# Fitting a helical minibinder to an ArsR-family regulator

An arginine stood at the start of a helix in the target, an ArsR-family DNA-binding transcriptional regulator from Cytophagales. Its positive charge marked a site that also offered glutamates, leucines and phenylalanines to a 91-residue minibinder.

Target sequence: MNEASFVEKATEAIGDRYRLRIVMALQERGEMCCSDVQELTGLSQPCCSHHLKLLSDCDLISSRKEGKFHKYYLNKEKFGELSRFFSALS

Starting binder: PSAEERLRARRRRLGRRAIRLIARATAALLRIVHAGQRAGVDTPEVRLARHIIRNLARVMWDIPVITEEIPDEERERGRREADRRAERALA

Here is the predicted structure of the unmutated complex.
Amino acid sequence: MNEASFVEKATEAIGDRYRLRIVMALQERGEMCCSDVQELTGLSQPCCSHHLKLLSDCDLISSRKEGKFHKYYLNKEKFGELSRFFSALS
Amino acid sequence: PSAEERLRARRRRLGRRAIRLIARATAALLRIVHAGQRAGVDTPEVRLARHIIRNLARVMWDIPVITEEIPDEERERGRREADRRAERALA
Repeated sequence: MNEASFVEKATEAIGDRYRLRIVMALQERGEMCCSDVQELTGLSQPCCSHHLKLLSDCDLISSRKEGKFHKYYLNKEKFGELSRFFSALS
Repeated sequence: PSAEERLRARRRRLGRRAIRLIARATAALLRIVHAGQRAGVDTPEVRLARHIIRNLARVMWDIPVITEEIPDEERERGRREADRRAERALA
């Protein structure tokens, strides 16, 4: 995926109130599991899983398995790419 | 100030920095869109710039909503207003 296409998909993903909230919380906490995201957003588990999938599909977040649960965290390299794109324009 | 108040203040500062960066990026993208409009062309780059501008308008609106903990019903109204502002800028 080229840089401009990534930027479009990434901005679309965080242009949602719940997904932006999830990203900001991940920045503060470092990581969250799905139940943390449910508590943060007040959404059902399937709704939270959907939002996490959308963020993961554009590579803004990654996951790792920890026991039976997945932990989600920001993909720092991809957010760096996004930040550099905006800085180059301004 | 309490630890909680310091955290909220930090969030607000980071939010304002993000908004300023996004606003400058939006202005630069609008120059691309307007140049395309003036030349009568609709290249893939012009179309992509328009999409990014619309997405960024929503991000810019949502940042203070999250940092100021604005109620959900105002968030819906604000999102529609952000979309309207993006369309006016793109016109």

All structures and binding outcomes here were computed, not measured. Each design mutated the template, meaning the best binder up to that point.

## Helix 1 and the target's C-terminal end

The first design was R24->L/A25->M. Binder R24 had rested against target S90, and binder A25 against target F86. Predicted binding after these mutations was greatly reduced, and the binder could not be placed reliably. Methionine may have crowded F86, though the lost arginine could also have mattered.

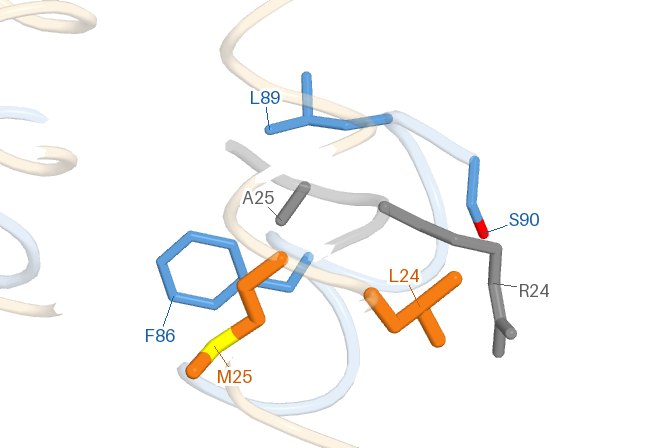
R24->L/A25->M near target F86, L89 and S90, with old side chains gray, new ones orange and target residues blue. Here and below, any dashes link polar atoms that lie close in one sampled model; the text counts only contacts that most of the models share.

A25->E/I66->W changed the same alanine and an isoleucine that lay against target L20, R21 and M24. The modelled affinity trailed the template's by a wide margin. No dependable complex emerged. Either a charge beside F86 or an oversized ring at binder position 66 could have been responsible.

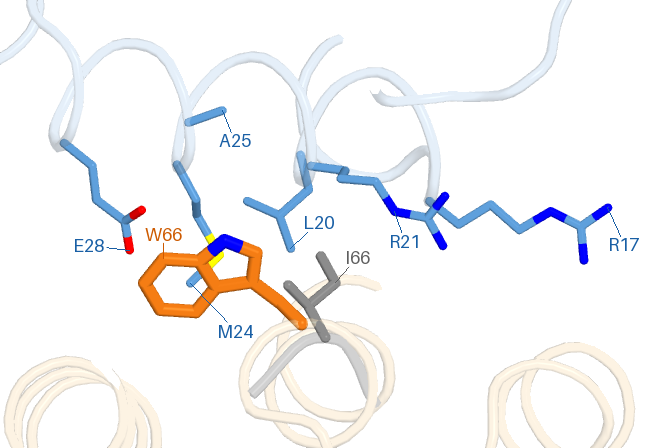
I66->W overlaid on the earlier pose, with target R17, L20, R21, M24, A25 and E28.

## Helix 2 and the approach to target R17

D62->N/E76->K replaced two acids beside the site's arginine, R17. Binder D62 had leaned on it, and E76 had formed a salt bridge with it. With this pair, predicted binding went up, and the design became the template.

Binder N62 kept the R17 contact and hydrogen-bonded to the backbone of target G15. Binder K76 had no lasting partner, and R24 left target S90. Unlike aspartate, asparagine can donate a hydrogen bond, which may have helped, but neither mutation was tested alone.

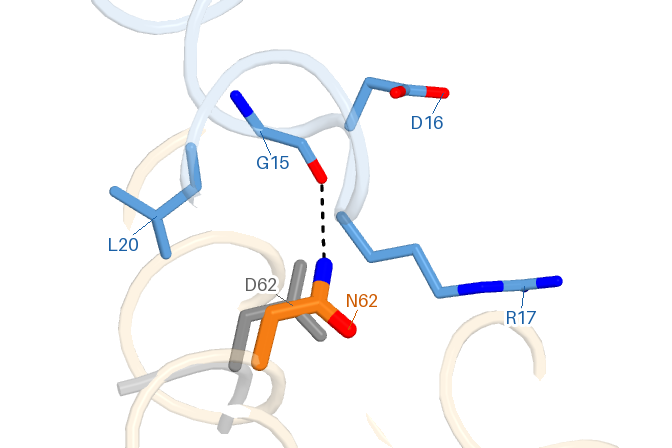
D62->N beside target G15, D16, R17 and L20.

In I52->H/N55->V, the old isoleucine had touched target V7, E8 and F86. The asparagine had lain against target T11 and E12, hydrogen-bonding to T11 and the E8 backbone. The affinity prediction came back sharply down, with no trustworthy bound structure. Putting a polar ring in a greasy spot while removing hydrogen bonds offered two plausible causes.

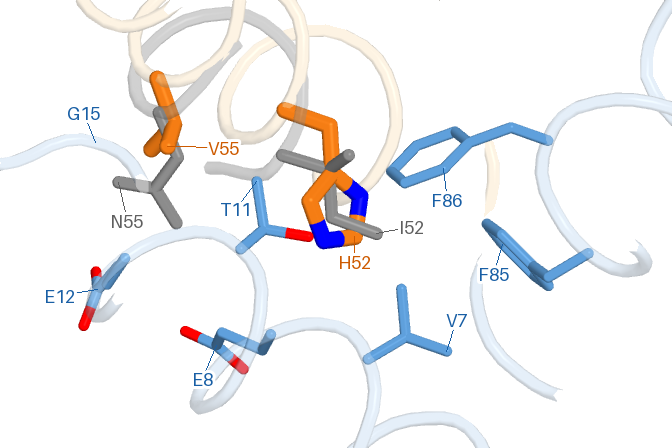
I52->H/N55->V among target V7, E8, T11, E12, G15, F85 and F86.

N55->K/V59->T altered that asparagine and a valine seated on target I14. This variant was predicted to bind far less strongly than the template, and its placement was uncertain. Lysine was probably too long to reproduce the asparagine's bonds, and threonine may have made the I14 contact too polar.

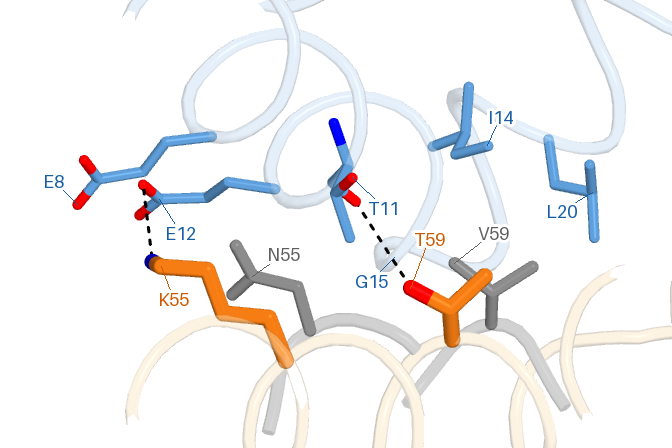
N55->K/V59->T with target E8, T11, E12, I14, G15 and L20.

Next came N62->Y, at the asparagine bonded to the target's G15 backbone. It hurt predicted binding. Tyrosine touched target G15, D16 and R17 but lost the hydrogen bond, suggesting that a bulky ring was a poor match for this polar turn.

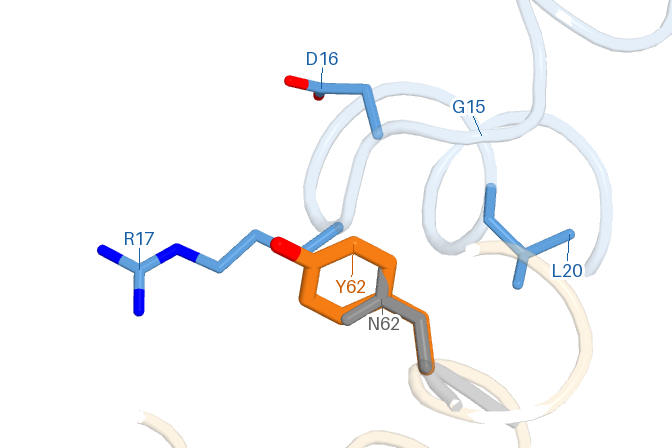
N62->Y beside target G15, D16, R17 and L20.

A28->M/N62->E replaced the same asparagine and an alanine touching target L89. Computed binding was essentially unchanged, and the template stayed. Binder M28 still met L89, E62 lay against target D16 and R17, and binder R58 lost target G15. The hydrogen bond was apparently dispensable with another polar residue there, unless methionine offset its loss.

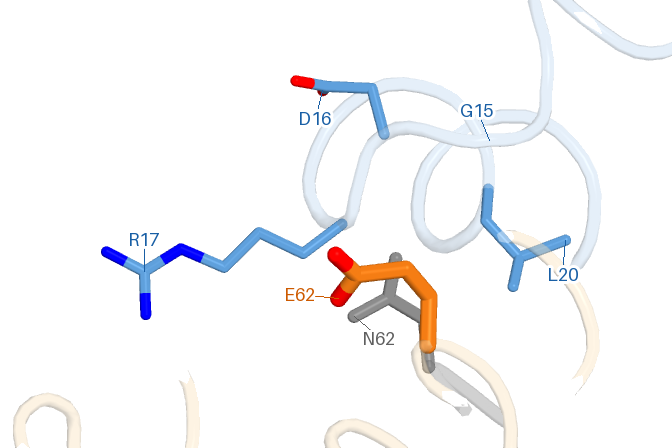
N62->E beside target G15, D16, R17 and L20.

## Around target I14 and L20

R10->M/I63->R involved two light contacts: binder R10 had grazed target Q27 and E28, and I63 had brushed target L20. The expected affinity fell far short of the template's. No reliable complex was obtained, and such faint contacts did not explain so large a loss.

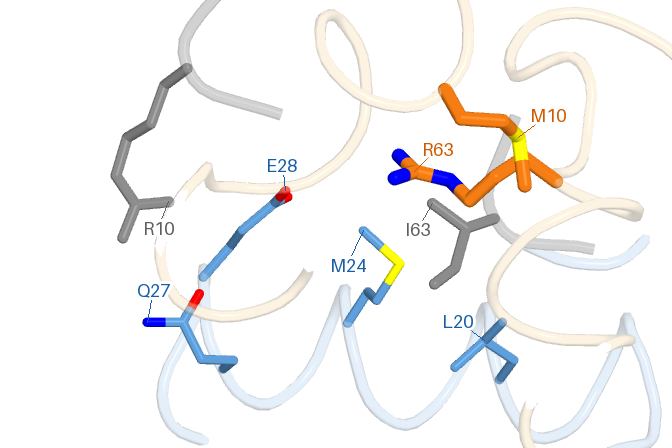
R10->M/I63->R overlaid on the earlier pose, with target L20, M24, Q27 and E28.

V59->S/I66->N exchanged the valine on target I14 and the isoleucine on target L20, R21 and M24. With these on the binder, predicted binding dropped steeply, leaving no convincing docked arrangement. Small polar side chains probably covered these largely nonpolar surfaces poorly, though their effects could not be separated.

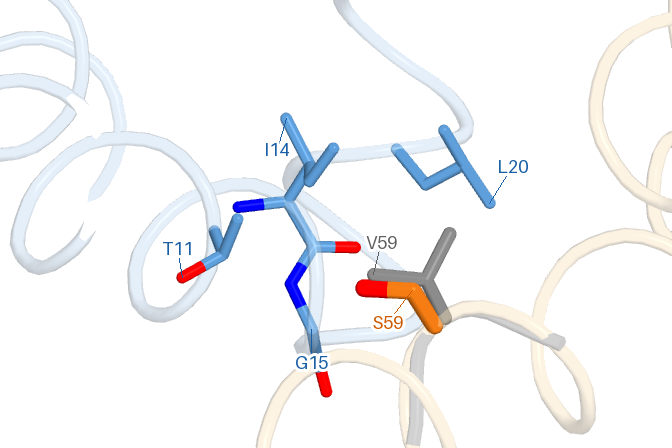
V59->S near target T11, I14, G15 and L20.

## Along the target's first helix

I52->K/R75->Q replaced the isoleucine on target V7, E8 and F86 and an arginine pressed against the like-charged target R17. The computed verdict on affinity was a large fall, and the binder's position was unresolved. Burying lysine's charge seemed the likelier cause, but it was not isolated.

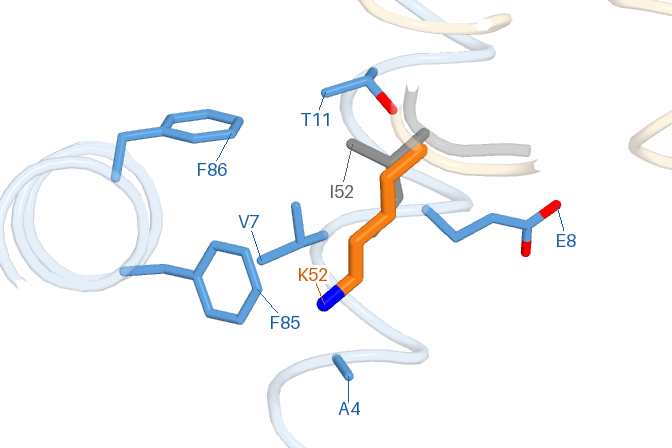
I52->K overlaid on the earlier pose, with target A4, V7, E8, T11, F85 and F86.

I52->L changed that isoleucine alone. The variant was predicted to bind more strongly than the template and took its place. Leucine retained target V7, E8 and F86 and also reached F85, although binder R11 stopped packing against target E28, and binder L56 against target T11. Moving the side chain's branch outward probably improved the fit while keeping it hydrophobic.

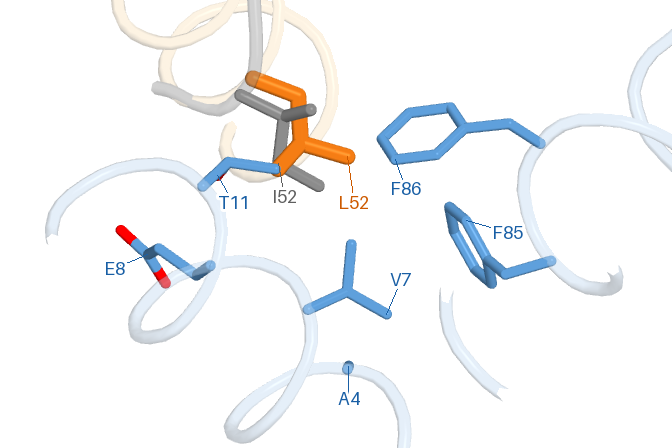
I52->L among target A4, V7, E8, T11, F85 and F86.

Then there was H51->R, at a histidine resting on target E8. It left predicted binding about the same and was not kept. The arginine added a salt bridge to E8, and binder R11 regained target E28. Competition from water may have limited the bridge's value.

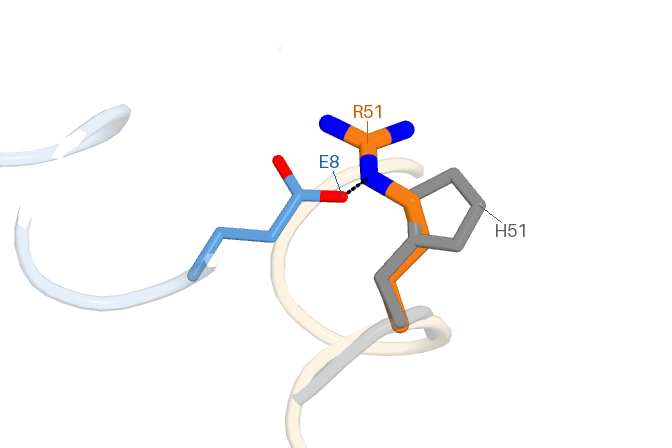
H51->R beside target E8.

A25->M/V59->Y changed the binder's contacts with target F86 and I14, respectively. Modelled binding afterward was much reduced, with no credible bound geometry. Both new side chains were larger, so either might have held the helices off the target.

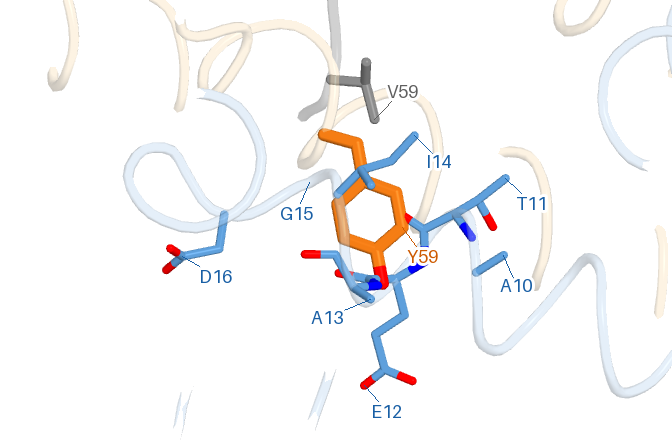
V59->Y overlaid on the earlier pose, with target A10 through D16.

## Helix 3 and the end of helix 2

In L7->H/R75->D, the leucine had contacted target E28, and the arginine had sat against target R17. The predicted affinity trailed that of the template. Binder D75 formed a salt bridge with R17, but H7 scarcely reached E28. Binder R10 also lost a hydrogen bond to target Q27, and binder L52 lost target F86. Those losses may have outweighed the new charge pair.

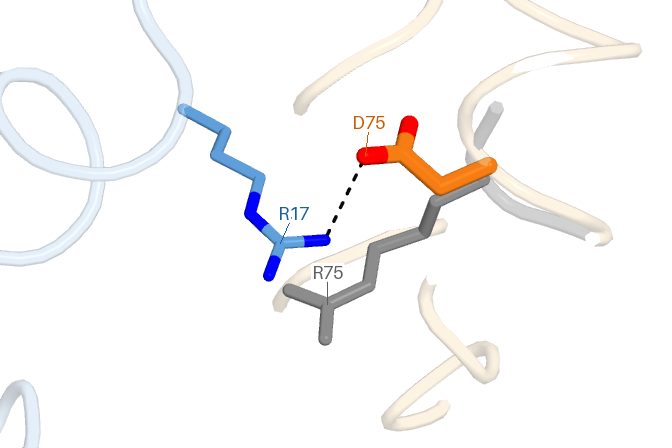
R75->D beside target R17.

N62->L/I66->M replaced the asparagine bonded to target G15 and the isoleucine on target L20, R21 and M24. This pair sent computed binding far below the template's. Methionine kept the isoleucine's partners, while leucine touched target G15, D16, R17 and L20 without the hydrogen bond. Binder L52 and R58 lost target F86 and G15, respectively. As with tyrosine, a greasy group may have suited the turn poorly, though methionine could have contributed.

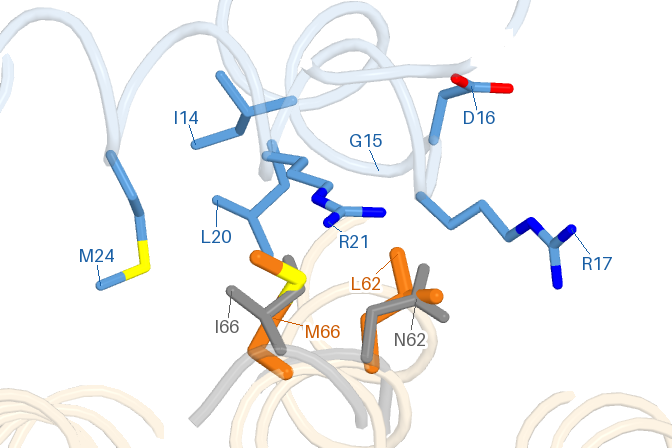
N62->L/I66->M with target I14, G15, D16, R17, L20, R21 and M24.

I32->R/R75->A changed an isoleucine with no persistent target contact and the arginine against target R17. The affinity prediction came back up, making this the template.

Binder R32 hydrogen-bonded to the backbone of target L89, and A75 touched R17 without a competing charge. Binder L21 gained target S83, F86 and S87, while L52 lost F86. The new bond, relief of repulsion or both may have helped.

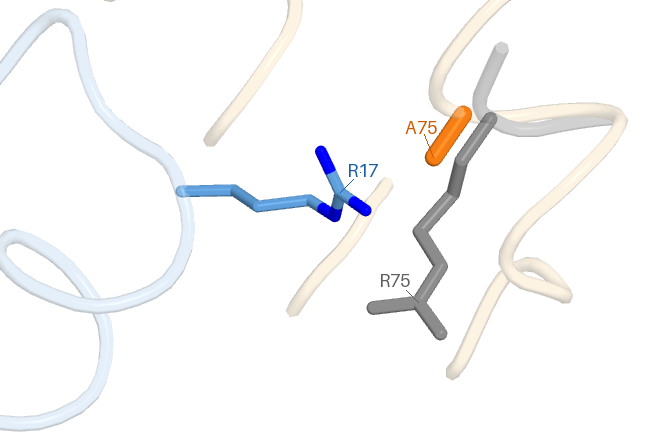
R75->A beside target R17.

I66->E put an acid in place of the isoleucine on target L20, R21 and M24. The variant was expected to bind far less strongly than the template. Glutamate held no stable contact. Binder P64 now met target M24 and binder I70 made a backbone hydrogen bond to target R17, but binder R10 lost target Q27 and binder L21 lost target S83 and F86. The patch apparently favored a hydrophobic partner despite R21's positive charge.

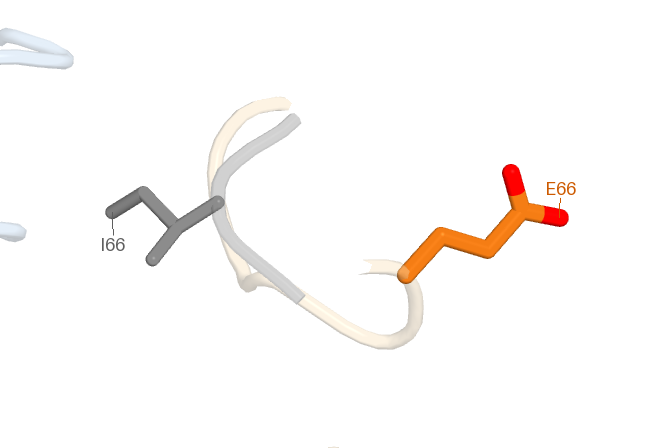
I66->E, with the old binder overlaid on the new pose.

## What the target asked of a binder

The best design carried I32->R/I52->L/D62->N/R75->A/E76->K. Its predicted binding ranked far above the start's, and its interface was modelled with confidence.

Final binder: PSAEERLRARRRRLGRRAIRLIARATAALLRRVHAGQRAGVDTPEVRLARHLIRNLARVMWNIPVITEEIPDEEAKRGRREADRRAERALA

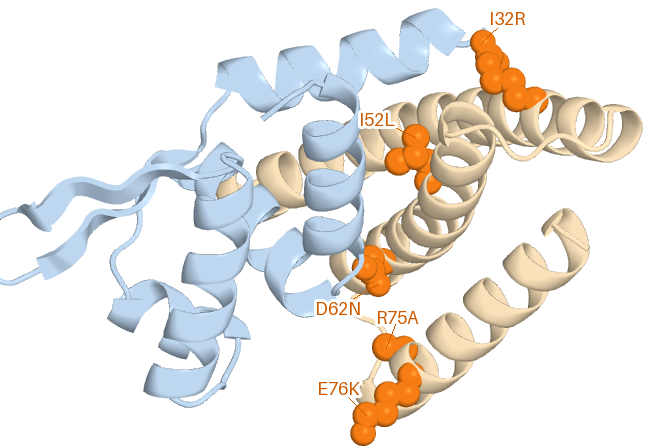
The final complex, with the target pale blue, the binder pale orange and side chains that differ from the start as orange spheres.

The predictions favored a hydrophobic ridge along binder helix 2: leucine at 52 against target V7 and F85, valine at 59 on target I14, and isoleucine at 66 over target L20, R21 and M24. Between them, asparagines at 55 and 62 supplied hydrogen bonds to the target's backbone, although glutamate at 62 was tolerated in one pairing.

On the flanks, where the evidence came from paired mutations, they favored a small alanine at binder position 25 against target F86, arginine at 32 reaching the target's L89 backbone, and a small neutral residue at 75 beside target R17.

They argued against charge at binder position 66 and large greasy groups at 62. Less directly, they disfavored polar residues at 52 or 59, extra bulk at 25 or 59, and replacing the asparagine at 55. Neither design that added a salt bridge at 51 or 75 improved predicted binding.